# Fitting a minibinder to osmotically-inducible lipoprotein E

A phenylalanine in a loop of osmotically-inducible lipoprotein E, from Enterobacterales, offers its ring to several helices of a 78-residue minibinder. Every structure and binding effect described here comes from a prediction model, not a laboratory test.

Target sequence: MRYTPFIIVPLLSACSFSFMKFDNDPLVQATYATNATKSSVIAAGGKPDSEMNVPEINGTCINYTLKKDAETMPFYVAFDENGNRKHYGYISCQQARAKGVFSQ

Starting binder: HPLSIGEILAAALREFLKTHGEKNKKVAKILSGYKESDLEGMSDEQAEELAQELFADFNPEQMQEFMKLMKKLLKENQ

A model of the two together, with the target as the first chain:
């Protein structure tokens, strides 16, 4: 009888989307809140990596880099002139603009 | 057999559009450019890119519902 120790280590990358691990991030959860504002998002996420103007909504967009384990993920939040959250996603502000997010 | 990430995305989107299709016509338009077999045969990277493109059009309630559907389907897929 032959015994071959076959070690199949389950990969941590089980069938799931990479952004789903960030769903519980305090910054992401603050962004989901019904009445999220620029001040409440920054209170949860800290200083953004960068900020740009978004004339299309008469507002601004802030960039974050989410980090968990050895993985990073871009995350943007855009606000109108009153600081109310309008758009967000797991891309940069620049990518969101290029995709036409702010002109919809 | 377990579903691929693309099949899970397709199932979640079909369920999502039953409830939100009239409210999120961009998602419906993006999906109209794909055959069902295209969604089910997607690589993990393609499925992630499609999901991130769709998120640009979700409001927070839609995002939370979609994430709940995804988590449910992934759990059932185990």
């Amino acid at each position: 009888m032959r015994y071959t120790p076959f070690i199949i280590v389950p990969l941590l990358s089980a069938c799931s989307f990479s952004f789903m691990k960030f769903d519980n991030d305090p910054l992401v959860q603050a962004t989901y809140a019904t009445n999220a504002t620029k001040s409440s998002v920054i209170a949860a996420g800290g200083k953004p990596d960068s900020e740009m103007n978004v004339p299309e909504i008469n507002g601004t967009c802030i960039n974050y880099t989410l980090k968990k384990d050895a993985e990073t993920m871009p995350f943007y939040v855009a606000f109108d002139e009153n600081g109310n959250r309008k758009h967000y996603g797991y891309i940069s502000c620049q990518q969101a603009r290029a995709k036409g997010v702010f002109s919809q | 057999h377990p579903l691929s990430i693309g099949e899970i995305l397709a199932a979640a989107l079909r369920e999502f559009l039953k409830t939100h299709g009239e409210k999120n016509k961009k998602v419906a338009k993006i999906l109209s450019g794909y055959k069902e077999s295209d969604l089910e045969g997607m690589s993990d990277e393609q499925a992630e890119e499609l999901a991130q493109e769709l998120f640009a059009d979700f409001n927070p309630e839609q995002m939370q519902e979609f994430m709940k559907l995804m988590k449910k389907l992934l759990k059932e897929n185990q």

That ring is the target's Phe17, in a loop stretch from Cys15 to Phe19. Each variant alters the binder and is compared with the working design, the best one so far.

## Around the target's Phe17

E48D shortens Glu48 in binder helix 4, which lies against the target's Phe17 and Ser18 and hydrogen-bonds to that serine's side chain and backbone. The variant is predicted to bind about as tightly as the starting design, which stays. Asp48 keeps these contacts, so either length of acid seems to reach.

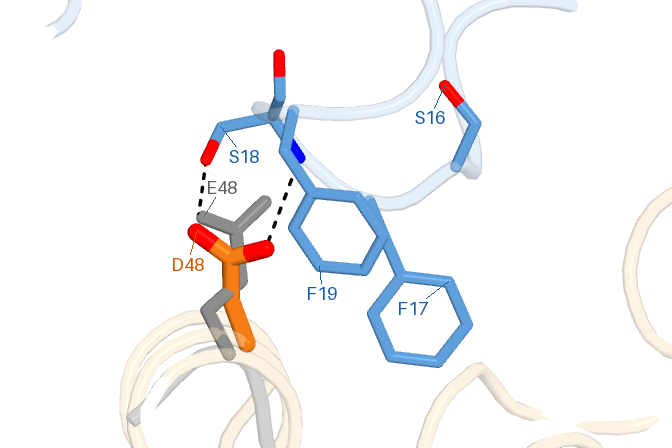
E48D beside the target's Phe17 and Ser18, with the old side chain gray, the new one orange and target residues blue. In every panel, a dashed line is a polar contact in that particular model; a bond that most other predictions lack is treated as absent in the text.

M70L and L74V alter helix 5, where Met70 touches the target's Phe17 and Met20, and Leu74 its Ser16 and Met20. This variant is predicted to bind far better and becomes the working design. Leu70 adds the target's Phe19 and Val74 its Cys15. Compact, branched side chains may fit this greasy patch more closely, though the changes share the credit.

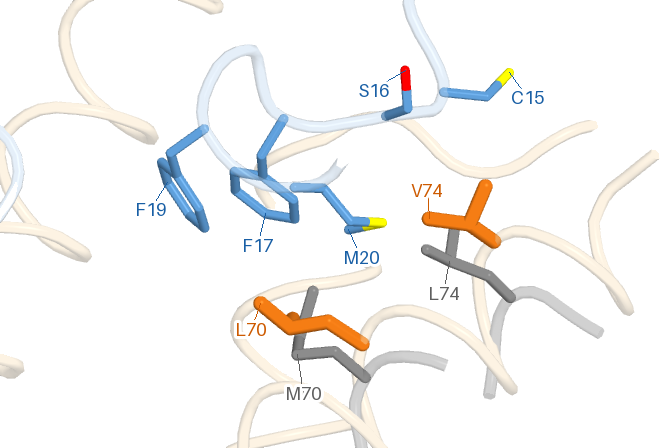
M70L and L74V with the target's Cys15, Ser16, Phe17, Phe19 and Met20.

I5L changes Ile5 in helix 1, which rests on the target's Cys15, Ser16 and Phe17. Against the working design, it ranks higher for predicted binding and is kept. Leu5 has the same partners, while binder Ala56 gains the target's Val101. The contacts offer no clear explanation.

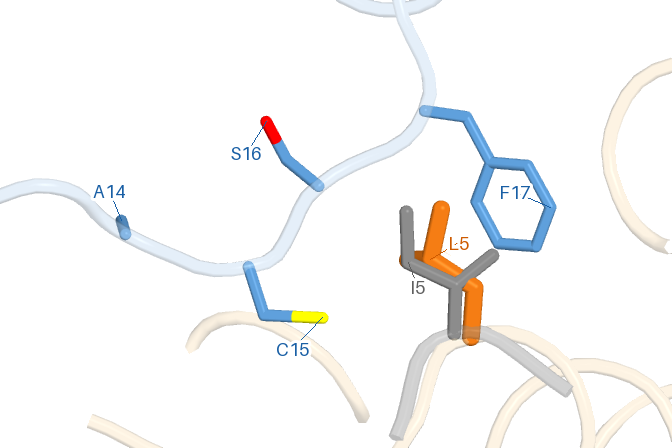
I5L beside the target's Cys15, Ser16 and Phe17.

## From the loop to the tyrosines

L5K, Q52R, F55H and M63A come together. Leu5 covers the target's Cys15 to Phe17, Gln52 grazes its Phe19, Tyr90 and Ile91, Phe55 meets its Phe19 and Tyr90, and Met63 its Tyr32, Tyr88 and Tyr90. The set tightens modelled binding and is carried forward. On the target, Lys5 hydrogen-bonds to Ser16's backbone and still touches Phe17, His55 keeps both rings, and Ala63 retains only Tyr88. Arg52 lies against Phe19 and Tyr90 and bonds to the latter's backbone. Its long stem and polar tip may suit that spot, but no change is isolated.

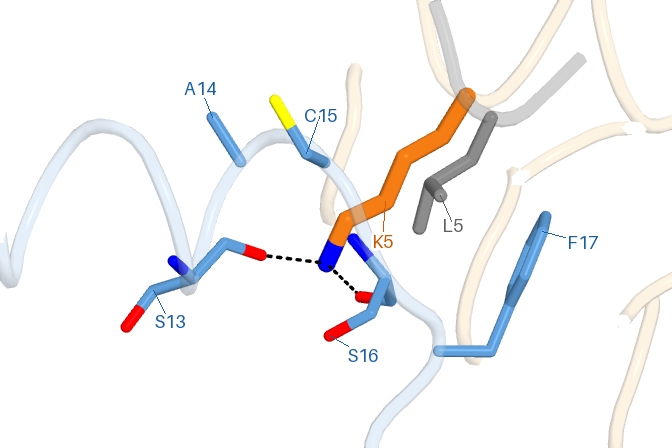
L5K beside the target's Cys15, Ser16 and Phe17.

Next are I8L, A56E, Q64E and M67I. Ile8 touches the target's Phe17, Ala56 its Ile91, and Met67 its Phe19, Met20 and Asp23; Gln64 rests on its Tyr32 and hydrogen-bonds to its Tyr88. The variant is expected to fall far short of the working design. Leu8 leaves the target's Phe17, Ile67 loses Asp23, and Glu64 loses the Tyr88 bond. Glu56 bonds to the target's Tyr90 backbone while Arg52 lets go of it, and binder links to the target's Lys99 vanish. Any of these losses could contribute.

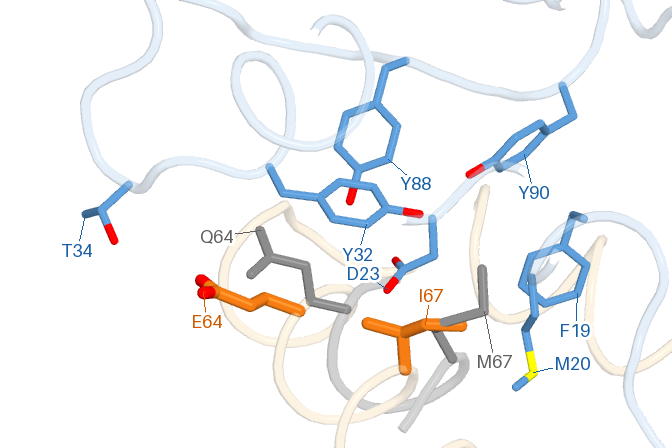
M67I and Q64E among the target's Phe19, Met20, Asp23, Tyr32 and Tyr88.

K5L and E48D revisit the loop, where Lys5 and Glu48 flank the target's Phe17 and bond to its Ser16 and Ser18, respectively. With both, the binder appears in the model to bind more tightly, and this becomes the working design. Leu5 covers the target's Cys15 to Phe17, Leu9 joins it on the ring, and Asp48 preserves the Ser18 bonds. Since E48D alone made little difference earlier, hydrophobic cover at position 5 is the likelier cause, although the background has changed.

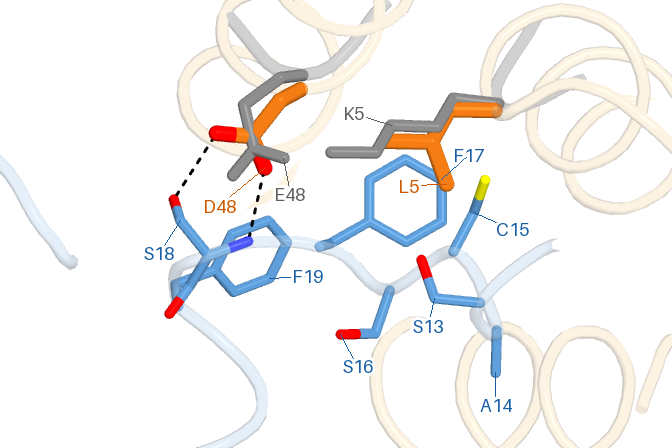
K5L and E48D along the target's Cys15 to Phe19.

## Between the target's Phe19 and Tyr90

E22G changes a residue with no lasting target contact, while H55L replaces the histidine touching the target's Phe19 and Tyr90. The variant is predicted to bind less tightly and is dropped. Gly22 makes no steady contact, and Leu55 keeps only Phe19. Binder Leu9 and Asp48 also come off the target's Phe17.

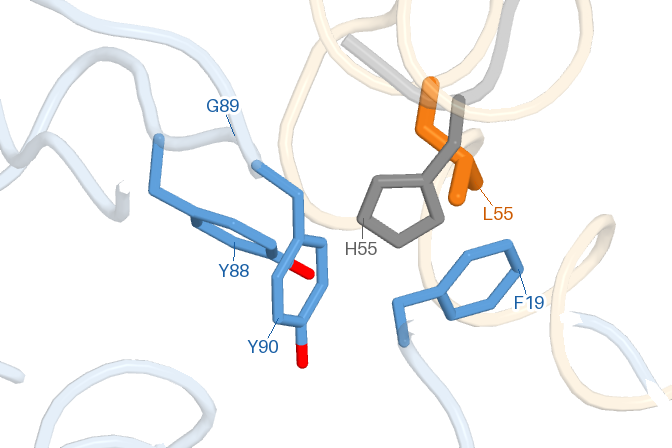
H55L near the target's Phe19 and Tyr90.

H55L is then paired with A12G, at another position lacking steady contact. This variant is also predicted to bind worse. Gly12 stays clear of the target, and the same contacts disappear. The repetition suggests that position 55 needs a ring, histidine or the earlier phenylalanine, to reach the target's Tyr90. However, each variant also adds a glycine, which can destabilize a helix.

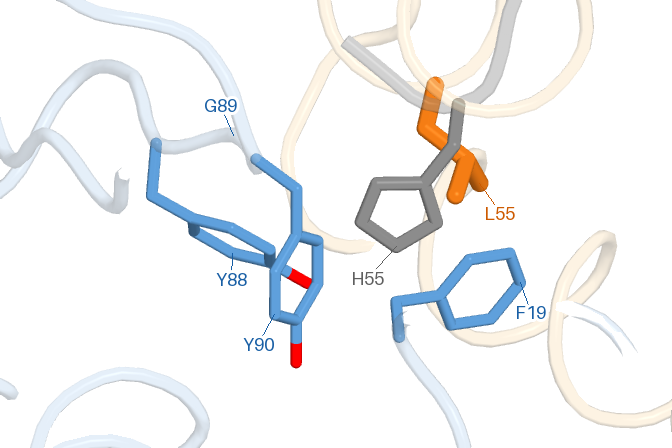
H55L with the target's Phe19, Tyr88 and Tyr90.

## Across the hydrophobic face

L5Y, A51I, A56P and V74Y replace Leu5 and Val74 around the target's Ser16 and Phe17, Ala51 against its Phe17 and Phe19, and Ala56 against its Ile91. Beside the working design, the variant ranks far lower for predicted binding. The model finds no reliable placement, so new contacts cannot be read. Crowding by larger side chains and a proline disrupting helix 4 are both plausible causes.

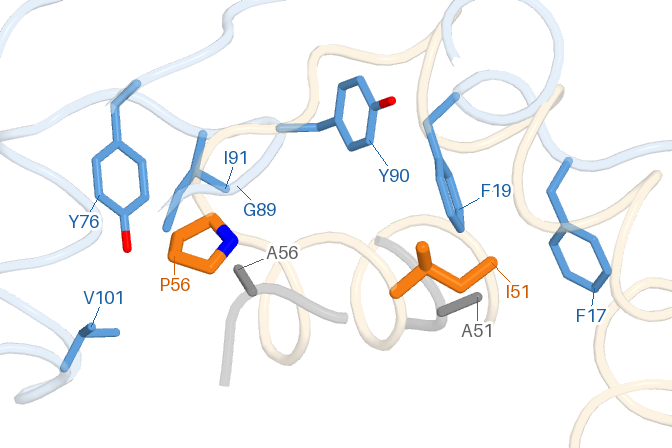
A51I and A56P, laid onto the earlier design's pose, near the target's Phe17, Phe19 and Ile91.

L3M, L9N, D48N and L70Y follow. Leu3 brushes the target's Cys15, Leu9 touches its Phe17, Asp48 bonds to its Ser18, and Leu70 meets its Phe17 and Phe19. These changes greatly loosen modelled binding. Met3 and Asn9 have no steady partner, Asn48 loses the bond to Ser18's backbone, and Tyr70 trades both rings for the target's Met20. Poorer cover of the phenylalanines probably contributes.

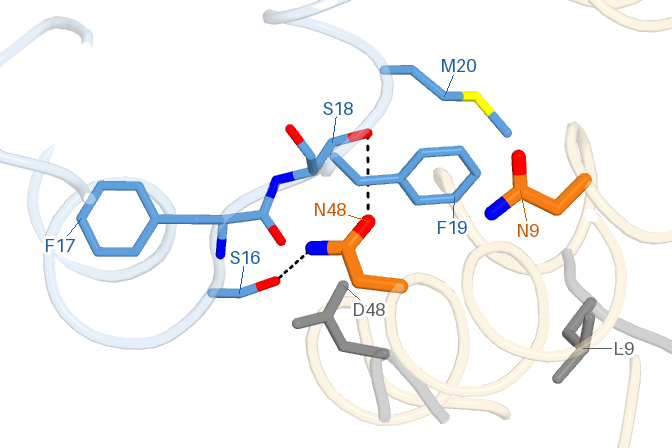
D48N and L9N around the target's Phe17 and Ser18.

## The charged margins

P2N alters a residue without steady contact; P60R replaces the helix 5 proline lying against the target's Arg85 and Tyr88. The variant is expected to fall short of the working design. Asn2 finds no lasting partner. Arg60 keeps the proline's contacts, including a backbone bond to Tyr88, and adds the target's Thr34, but brings positive charge close to Arg85. That repulsion may matter, as may Gln64's lost bond to Tyr88.

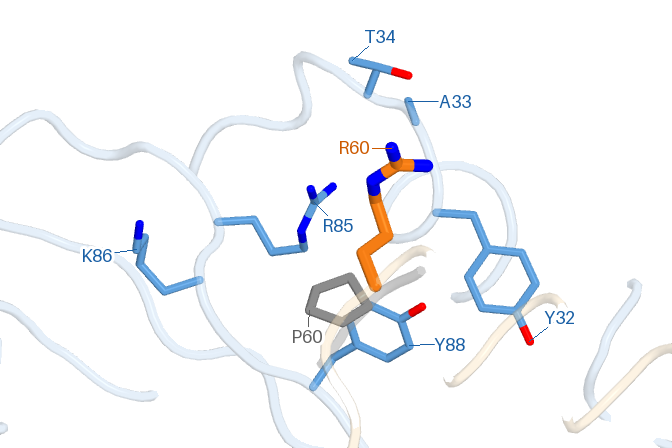
P60R near the target's Thr34, Arg85 and Tyr88.

E53I and D57L remove acids that hold the target's Lys99, Glu53 through a backbone hydrogen bond and Asp57 through a salt bridge. The binder appears in the model to bind about as tightly, so the working design stays. Both new side chains lie against the lysine, perhaps replacing the polar links with hydrophobic contact.

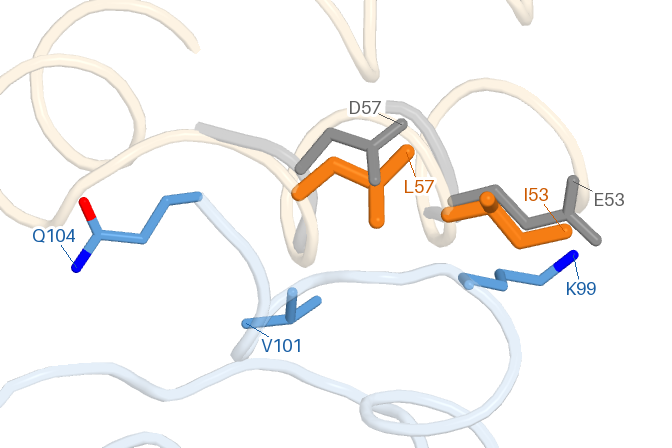
E53I and D57L near the target's Lys99 and Val101.

## Along helices 4 and 5

H55R and A56M replace His55, on the target's Phe19 and Tyr90, and Ala56, on its Ile91. The variant is predicted to bind far less tightly. Arg55 leaves both rings for the target's Val101, and Met56 makes a backbone hydrogen bond with its Tyr88. The longer side chains seem to push helix 4 out of position.

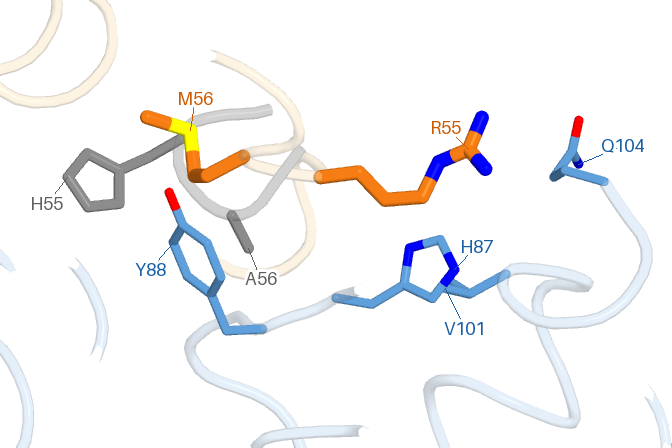
H55R and A56M near the target's Tyr88 and Val101, with the old binder laid onto the new pose.

D48E lengthens the acid bonded to the target's Ser18, and Q64N shortens the glutamine reaching its Tyr32 and Tyr88. This variant is predicted to bind far worse. Glu48 keeps its contacts, but Asn64 only grazes the tyrosines, without the hydrogen bond, and Leu9 leaves the target's Phe17. Because the two acids performed alike earlier, lost reach at position 64 is the stronger suspect.

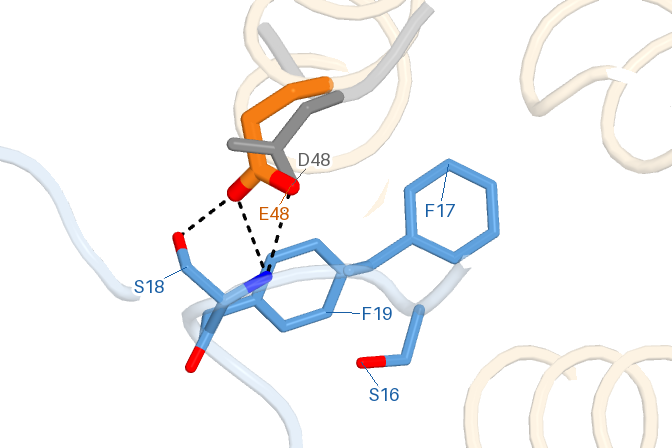
D48E beside the target's Phe17 and Ser18.

L5F, A63V, M67A and V74M change Leu5 and Val74 at the target's loop, Ala63 on its Tyr88, and Met67, which spans its Phe19, Met20, Asp23 and Tyr90. Against the working design, the variant ranks far lower for predicted binding. Phe5 and Val63 keep their partners, but Met74 loses the target's Met20 and Ala67 only skims it. Removing the long methionine at 67 may leave a gap.

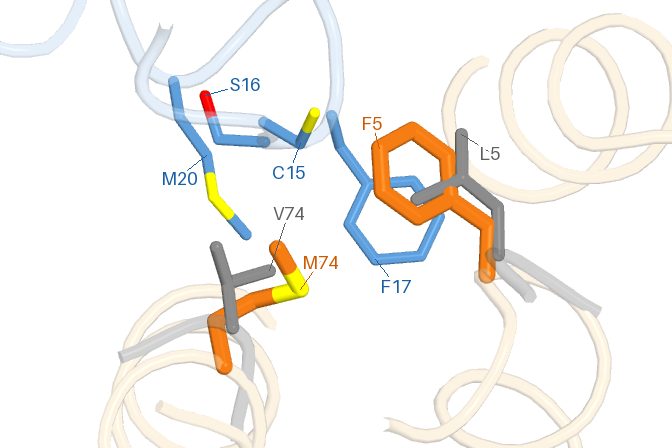
L5F and V74M around the target's Cys15, Ser16, Phe17 and Met20.

L3A, L9N, R52K and D57N come together. Leu3 brushes the target's Cys15, Leu9 touches its Phe17, and Asp57 pairs with its Lys99; Arg52 meets its Phe19, Met73 and Tyr90, bonding to Tyr90's backbone. The set loosens modelled binding. Ala3 and Asn9 keep their contacts, Asn57 shifts to the target's Val101, and Lys52 retains only Phe19. Since the salt bridge was replaceable earlier, losing arginine's broad, hydrogen-bonding tip may matter more.

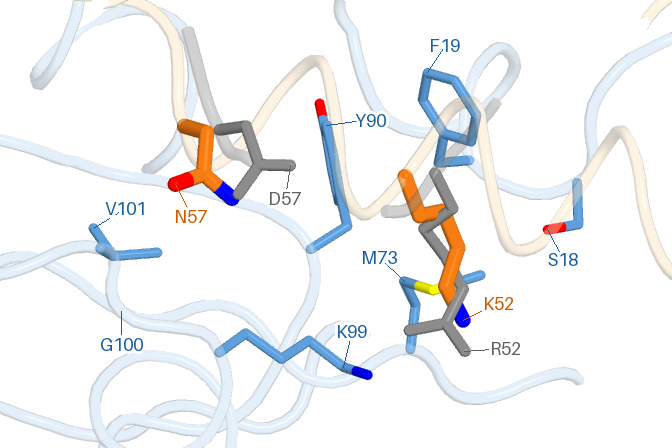
R52K and D57N near the target's Phe19, Met73, Tyr90, Lys99 and Val101.

## What the target wants

The best design overall is the one reached with K5L and E48D. It differs from the start by I5L, E48D, Q52R, F55H, M63A, M70L and L74V, and is predicted to bind far better.

Final binder: HPLSLGEILAAALREFLKTHGEKNKKVAKILSGYKESDLEGMSDEQADELARELHADFNPEQAQEFMKLLKKLVKENQ

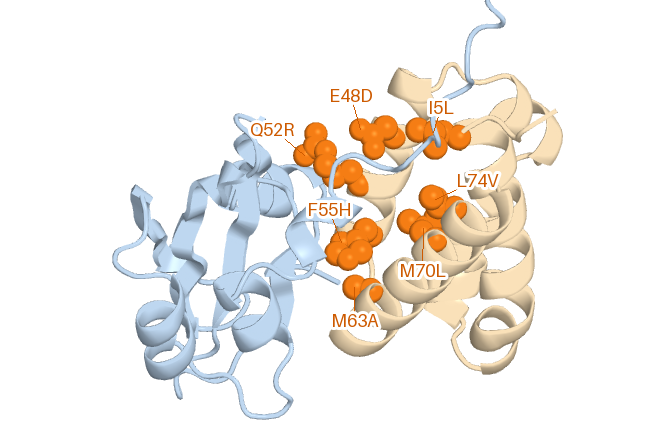
The final complex, with the target pale blue, the binder pale orange and side chains that differ from the start as orange spheres.

The predictions favor compact hydrophobic side chains around the target's Phe17, Phe19 and Met20: binder Leu5, Ile8, Leu9, Ala51, Leu70 and Val74, with the longer Met67 alongside. They also favor an acid at 48 for the target's Ser18, Arg52 and a ring at 55 for its Tyr90, and Gln64 for its Tyr88. The acids facing the target's Lys99 appear replaceable.

The predictions discourage bulky substitutions around the loop, larger residues at 56, shortening 64 or 67, and positive charge near the target's Arg85. Most of this advice rests on combined changes, so it is firmer for patches than for single positions.